Side-chain substitutions in a minibinder against a Maricaulaceae response regulator

Our target was a two-component system response regulator of unclassified family from Maricaulaceae, or possibly one domain of that protein.

This was the target's sequence: MAKNIRLLLVEDDESDAFLTKRAFAEMKGTNLMHVPGGQAALDALRSSRFDILLLDLNMPGLSGHEVIHALRDRQDPELVPVIVFSSSNQPGDVDRAYEAGANAYLRKPDSLGGYQQVADAVCRFWRDNAEFPGRH

And this was the 68-residue minibinder we started from: SKEREEKRKALMEAFTQLIDSLAALIRGLQEVRGKGGGEEEVEEVERRAKEEAPSSWASYFSAREALQ

Predicted complex (target, then binder):
Amino acid sequence: MAKNIRLLLVEDDESDAFLTKRAFAEMKGTNLMHVPGGQAALDALRSSRFDILLLDLNMPGLSGHEVIHALRDRQDPELVPVIVFSSSNQPGDVDRAYEAGANAYLRKPDSLGGYQQVADAVCRFWRDNAEFPGRH
Amino acid sequence: SKEREEKRKALMEAFTQLIDSLAALIRGLQEVRGKGGGEEEVEEVERRAKEEAPSSWASYFSAREALQ
């Protein structure tokens, strides 16, 4: 109950956003907000708190790299992991994402089942481990 | 200040290691299923991730406390 995972999805492609939103809608204890571009992402990050940012780099307008840089300039208490979620596999894109401060780079799945697998892994990873912080 | 910035870097590194564990789980699951692997292979990937996750969380919480 107190462990709702707050995700911000930054994705301009409506089909990819739909698949992601559908996959996470099946997960208990998740709240996913979808925004279609970088400026909307910065606005959301300013007005709400999130546990994970799923970010597509290939967006028109404000780039994913600029979103990551802006997030890095925020105050310490709002550290948010950035997982780049991209269909691109070009080596330059991966390197640049990590240089900008991405915490992970994941390839977009090619099916709804793949999106469900990602959503399930994310939710279980957070829920199962966040409840046992004092193990040491 | 320089000291606070160094602590922010340490926290970011611990957070990166935590998220890398999650990413490794996801990549492992994607690889097994892309190859048509069976449920035993899926369970092995999940088991390894579950064994390692508490340590990653402990490192992250420790780094976070150091910053406050």
């Amino acid at each position: 109950m107190a462990k709702n995972i707050r995700l911000l999805l930054v994705e301009d492609d409506e089909s990819d956003a739909f698949l992601t939103k559908r996959a996470f809608a099946e997960m208990k204890g998740t709240n996913l907000m979808h925004v279609p571009g970088g400026q909307a992402a910065l606005d959301a990050l300013r007005s709400s708190r999130f546990d994970i940012l799923l970010l597509d780099l290939n967006m028109p307008g404000l780039s994913g790299h600029e979103v990551i840089h802006a997030l890095r300039d925020r105050q310490d208490p709002e550290l948010v992991p950035v997982i780049v979620f991209s269909s691109s596999n070009q080596p330059g894109d991966v390197d640049r994402a990590y240089e900008a401060g991405a915490n992970a780079y994941l390839r977009k799945p090619d099916s709804l089942g793949g999106y469900q697998q990602v959503a399930d892994a994310v939710c279980r990873f957070w829920r199962d481990n966040a409840e046992f912080p004092g193990r040491h | 200040s320089k000291e606070r910035e160094e602590k922010r870097k340490a926290l970011m590194e611990a957070f990166t290691q935590l998220i890398d564990s999650l990413a490794a789980l996801i990549r492992g699951l994607q690889e097994v299923r892309g190859k048509g692997g069976g449920e035993e292979e899926v369970e092995e990937v999940e088991r390894r991730a579950k064994e390692e996750a508490p340590s990653s969380w402990a490192s992250y919480f420790s780094a976070r406390e150091a910053l406050q």

Every structure and every effect on binding here was computed, and none was measured.

The first mutant changed binder leucine 22 to threonine, and it was predicted to bind the target worse than our baseline, the starting design. Leu22, in the binder's first helix, had rested against the target's Val122 and Phe125. The mutant could not be placed reliably, so we can only infer that a shorter, polar side chain suited those greasy neighbours poorly. Leucine stayed.

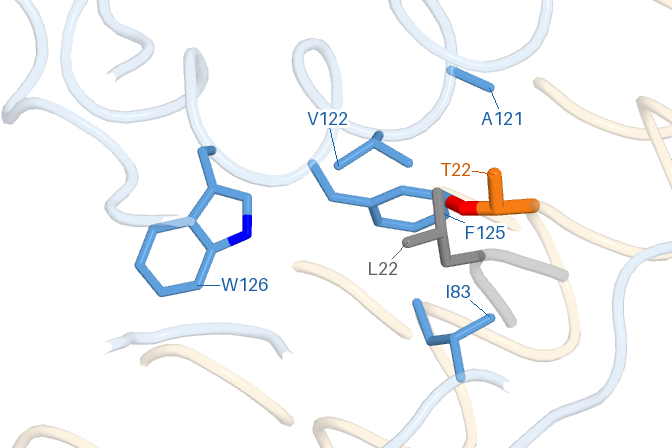
Binder leucine 22 to threonine, with the old side chain in gray, the new one in orange, and target residues including Val122 and Phe125 in blue. Here and below, any dashes link polar atoms that lie close in one sampled model; the description keeps to bonds found in a majority of the models.

Benchmarked against the baseline, the tryptophan 57 to phenylalanine mutant ranked about equally for predicted binding. From the binder's second helix, Trp57 had lain against the target's Phe125, Trp126 and Asn129. A smaller aromatic ring may have done much the same job, but the mutant's modelled position was too uncertain to tell. We kept tryptophan.

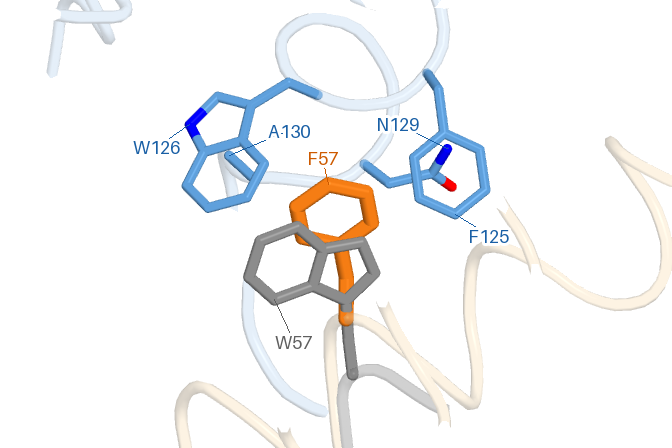
Binder tryptophan 57 to phenylalanine, with target Phe125, Trp126 and Asn129.

Consider isoleucine 19 to threonine, in the binder's first helix, which tended to leave predicted binding alone. Isoleucine had touched the target's Pro81, Ile83 and Asn103. Threonine let go of Pro81 but added a hydrogen bond to the backbone of Asn103, while binder Leu18 and Leu25 picked up target Trp126 and Phe125, respectively. Those gains plausibly offset the lost nonpolar contact, and the baseline stood.

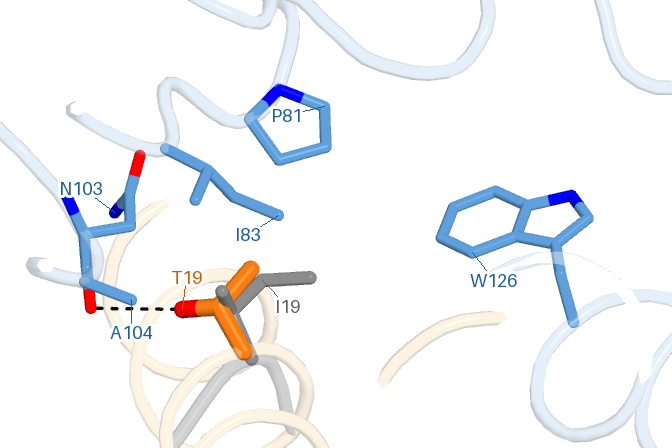
Binder isoleucine 19 to threonine, with target Pro81, Ile83 and Asn103.

With alanine 23 to tyrosine, the binder's modelled grip on the target was looser than before. Ala23, in the first helix, had only grazed the target's Ala104 and Leu106. There may have been too little room for a large ring, although without a dependable structure of the mutant that remained a guess. Alanine was retained.

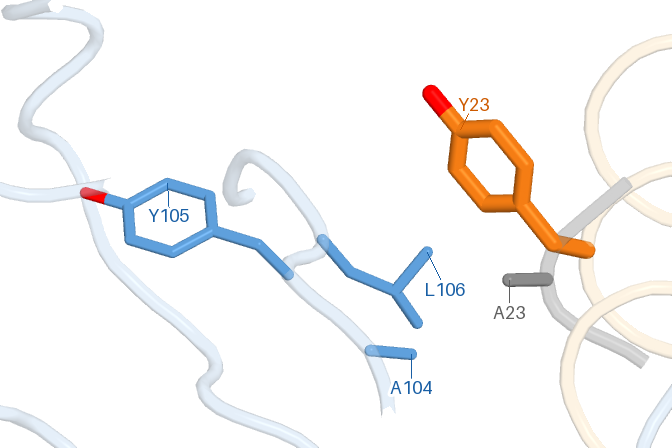
Binder alanine 23 to tyrosine, with target Ala104, Tyr105 and Leu106.

The phenylalanine 61 to leucine mutant was predicted to bind about as well as the baseline. Phe61, in the binder's second helix, had no lasting contact with the target at this stage, so there was presumably little to lose. Where the leucine sat was uncertain, and we did not carry it forward.

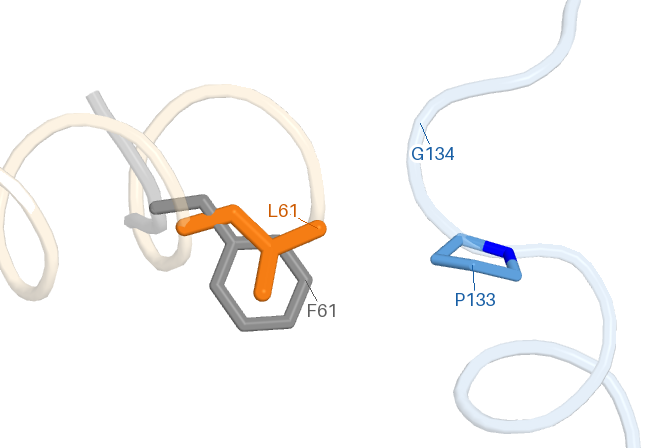
Binder phenylalanine 61 to leucine, with target Pro133 and Gly134.

Set against the baseline, the phenylalanine 15 to methionine mutant ranked far higher for predicted binding. In the binder's first helix, Phe15 had covered a target loop at Leu79, Val80 and Pro81. Methionine held on to these and also reached target Asn103, and farther along the helix the backbone of binder Leu29 gained a hydrogen bond to target Gln117. A flexible nonpolar chain probably followed the contour of this loop better than a rigid ring did. This mutant became the baseline.

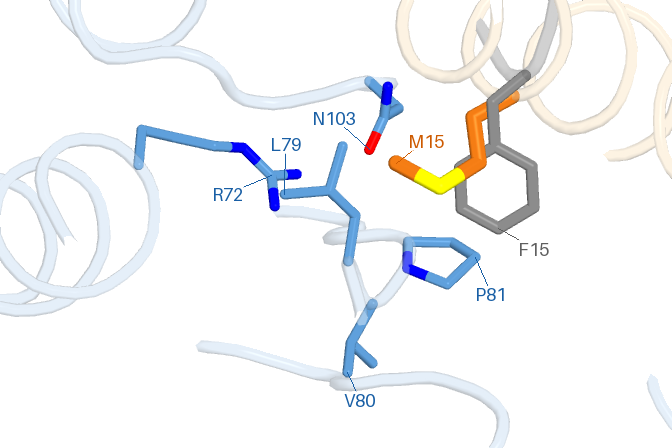
Binder phenylalanine 15 to methionine, with target Leu79, Val80, Pro81 and Asn103.

Now take arginine 27 to phenylalanine, which worsened predicted binding greatly. Arg27, in the binder's first helix, had made a hydrogen bond to the backbone of target Tyr105 and leaned on Leu106 in the same strand. Phenylalanine found no stable contact at all. Its ring cannot donate a hydrogen bond, so the substitution likely removed an important polar anchor and offered nothing in return. Arginine stayed.

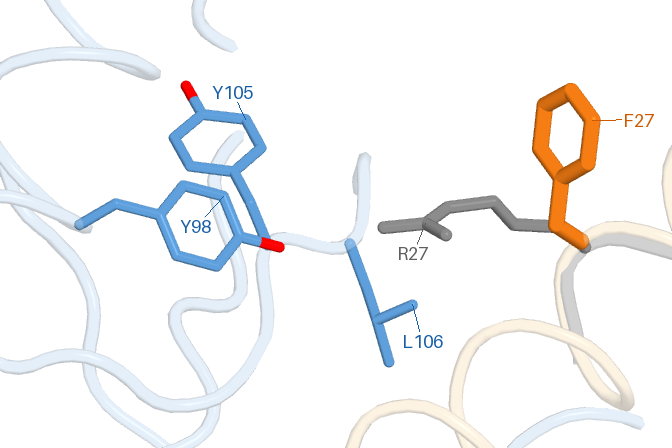
Binder arginine 27 to phenylalanine, with target Tyr98, Tyr105 and Leu106.

The leucine 29 to lysine mutant had a looser computed grip than the baseline. Both residues touched target Gln117 from the binder's first helix, but with lysine the backbone hydrogen bond to it disappeared. Binder Ser21 also lost target Phe125, and binder Arg33 lost target Gly113, although binder Leu22 gained target Ala121. These scattered changes suggested that the charged side chain had shifted how the helix sat. We kept leucine.

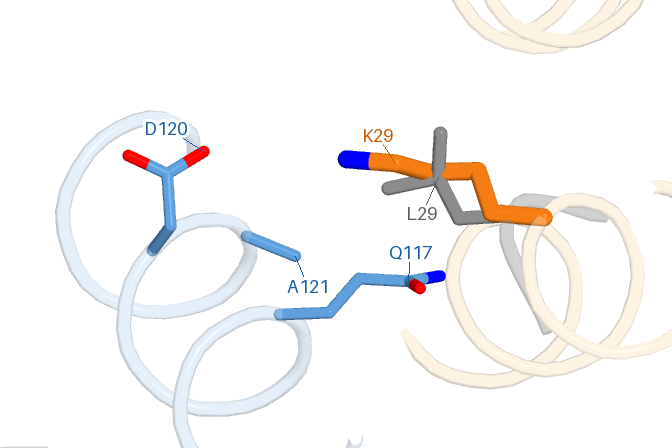
Binder leucine 29 to lysine, with target Gln117, Asp120 and Ala121.

The lysine 50 to histidine mutant was expected to bind the target about as well as the baseline. In the binder's second helix, lysine had merely brushed target Asp128, and histidine did the same. Opposite charges lying near each other need not form a useful salt bridge, and this pair seemed to contribute little. The baseline was unchanged.

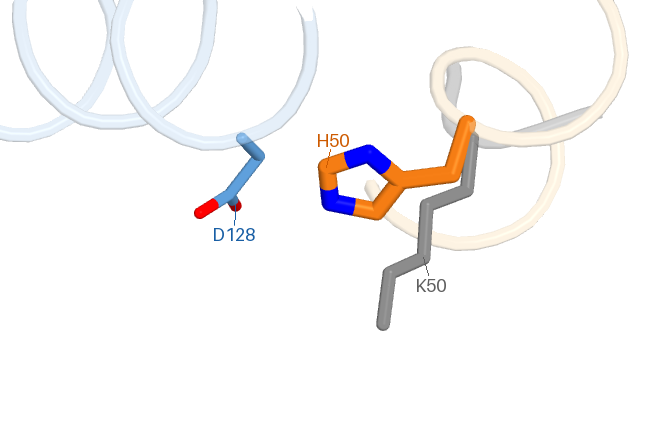
Binder lysine 50 to histidine, with target Asp128.

Compared with the baseline, the isoleucine 19 to methionine mutant ranked higher for predicted binding. By now binder Ile19 was in contact with the target's Pro81, Ile83, Asn103 and Ala104. Methionine gave up Ala104, kept the others and extended to target Trp126. Since the shorter threonine had been neutral earlier, the benefit probably came from a long, unbranched chain reaching that aromatic ring. Met19 joined Met15 in the baseline.

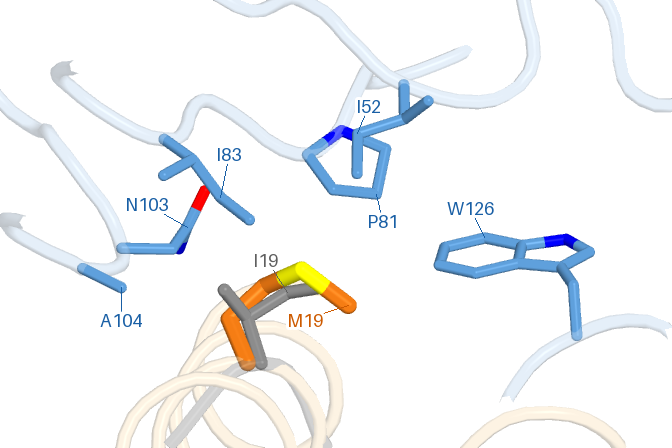
Binder isoleucine 19 to methionine, with target Pro81, Ile83, Asn103, Ala104 and Trp126.

Consider next serine 21 to valine, which tended to improve predicted binding. Both side chains met target Phe125 from the binder's first helix, so the partner was the same. The likely difference was chemical, because valine offered the aromatic ring a nonpolar surface where serine had offered a hydroxyl. The hydrogen bond from the backbone of binder Leu29 to target Gln117 was lost, which suggested that it was dispensable. Val21 went into the baseline.

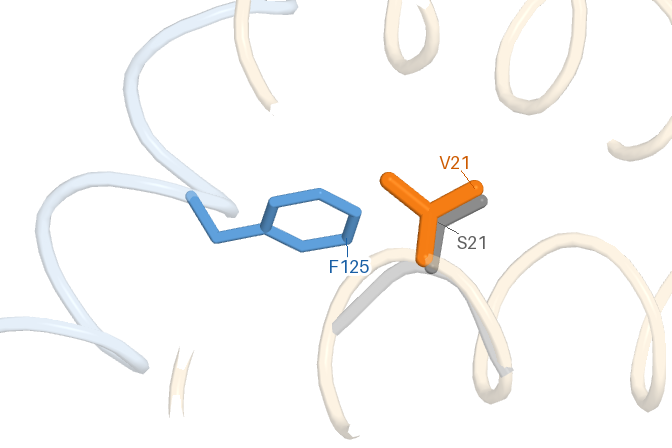
Binder serine 21 to valine, with target Phe125.

With glycine 34 to aspartate, the modelled grip was no tighter or looser than before. This position lay toward the end of the binder's first helix, and neither residue made a persistent contact with the target. The added charge apparently had nothing to act on across the interface, and glycine remained.

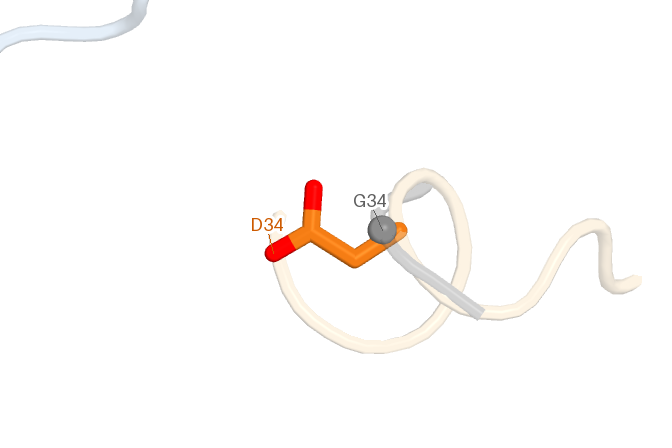
Binder glycine 34 to aspartate, with no target residue near enough to be drawn.

The tryptophan 57 to serine mutant was predicted to bind the target worse. Serine still touched target Asn129 and formed a hydrogen bond to its backbone, but it lost tryptophan's contacts with target Phe125 and Trp126. Binder Leu25 traded target Ala121 for Phe125, and binder Phe61 reached target Trp126, evidently without making up the difference. Taken with the neutral phenylalanine substitution earlier, this pointed to a need for aromatic or similarly bulky cover here. Tryptophan stayed.

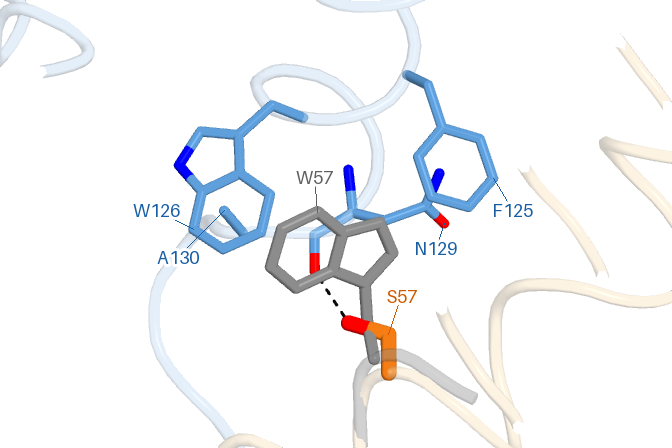
Binder tryptophan 57 to serine, with target Phe125, Trp126 and Asn129.

Benchmarked against the baseline, the phenylalanine 61 to tyrosine mutant came out about level for predicted binding. Binder Phe61 had by this point settled against target Asn129, whereas tyrosine lay against target Gly134 and Arg135. Binder Trp57 gained target Phe132, binder Tyr60 gained target Pro81, and the backbone of binder Leu29 regained its hydrogen bond to target Gln117. The contacts did not explain why these additions brought no benefit. We kept phenylalanine.

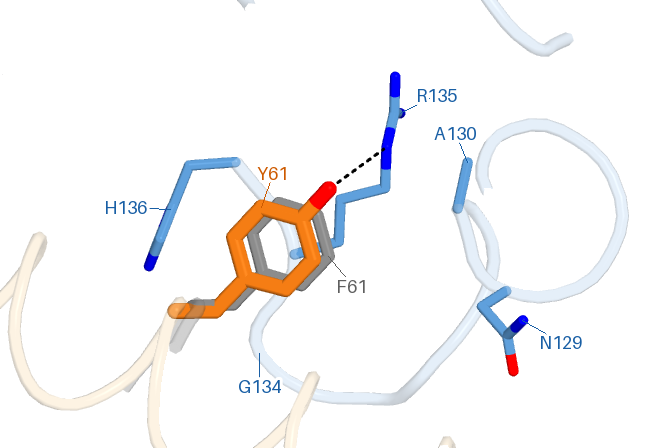
Binder phenylalanine 61 to tyrosine, with target Asn129, Gly134 and Arg135.

Take methionine 12 to valine, which left predicted binding much as it was. Met12, in the binder's first helix, had pressed against target Arg72 and Leu79, while the shorter valine only skimmed target Arg72 and Asn103. Binder Arg8 gained a hydrogen bond to the backbone of target Arg72, and binder Trp57 and Tyr60 reached target Phe132 and Pro81, respectively. Perhaps these compensated, or perhaps the methionine had mattered little. The baseline stood.

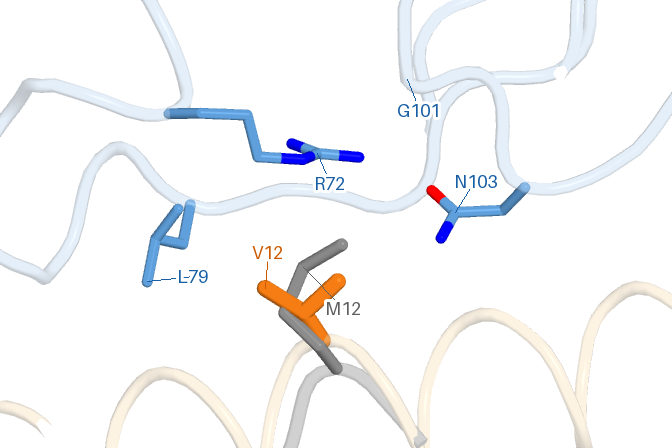
Binder methionine 12 to valine, with target Arg72, Leu79 and Asn103.

The methionine 12 to leucine mutant's computed grip was about the same as the baseline's. Leucine preserved the contacts with target Arg72 and Leu79, as one might expect from a nonpolar side chain of similar size. Hydrogen bonds appeared between binder Arg8 and the backbone of target Arg72, and between the backbone of binder Leu29 and target Gln117, to no evident advantage. Methionine was retained.

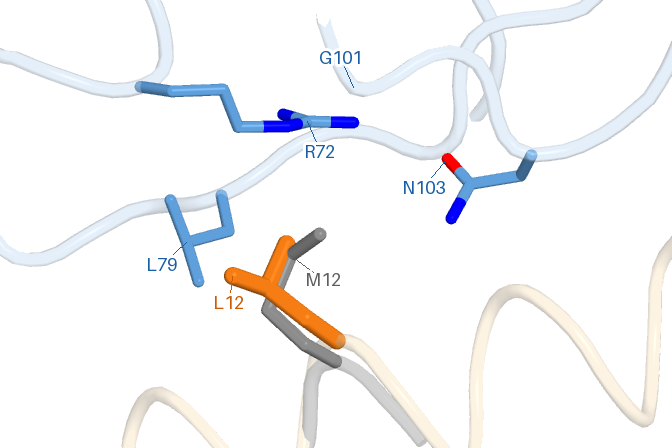
Binder methionine 12 to leucine, with target Arg72, Leu79 and Asn103.

So the best design overall carried three substitutions: phenylalanine 15 to methionine, isoleucine 19 to methionine and serine 21 to valine. It was predicted to bind far better than the starting design, and its interface was modelled with confidence.

This was its sequence: SKEREEKRKALMEAMTQLMDVLAALIRGLQEVRGKGGGEEEVEEVERRAKEEAPSSWASYFSAREALQ

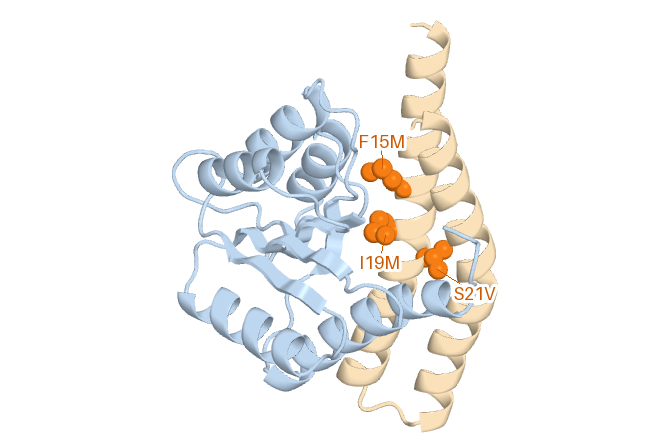
The whole final complex, with the target in pale blue, the binder in pale orange, and the side chains that differ from the start as orange spheres.

What, then, did this target want from a binder? The predictions favored a largely nonpolar face on the first helix, with flexible methionines at binder position 15, over the target's Leu79 to Pro81 loop, and at position 19, reaching target Ile83 and Trp126. Around target Phe125 they favored a hydrophobic cluster from the binder: valine at 21, leucine at 22 and an aromatic residue at 57. They also favored binder Arg27, bonded to the backbone of target Tyr105, along with leucine at binder position 29 and a small residue at 23. Salt bridges from binder Glu46 and Arg64 to target Arg124 and Glu78, respectively, appeared in the final model, but their worth was never tested.

The predictions argued against small polar side chains at binder positions 21, 22 and 57, a bulky ring at 23, lysine at 29 and, most strongly, trading the arginine at 27 for phenylalanine. Binder positions 12, 34, 50 and 61 tolerated the substitutions tried. Extra contacts alone often left predicted binding unchanged, and the gains came where a nonpolar side chain seemed to fit a surface that the binder already touched.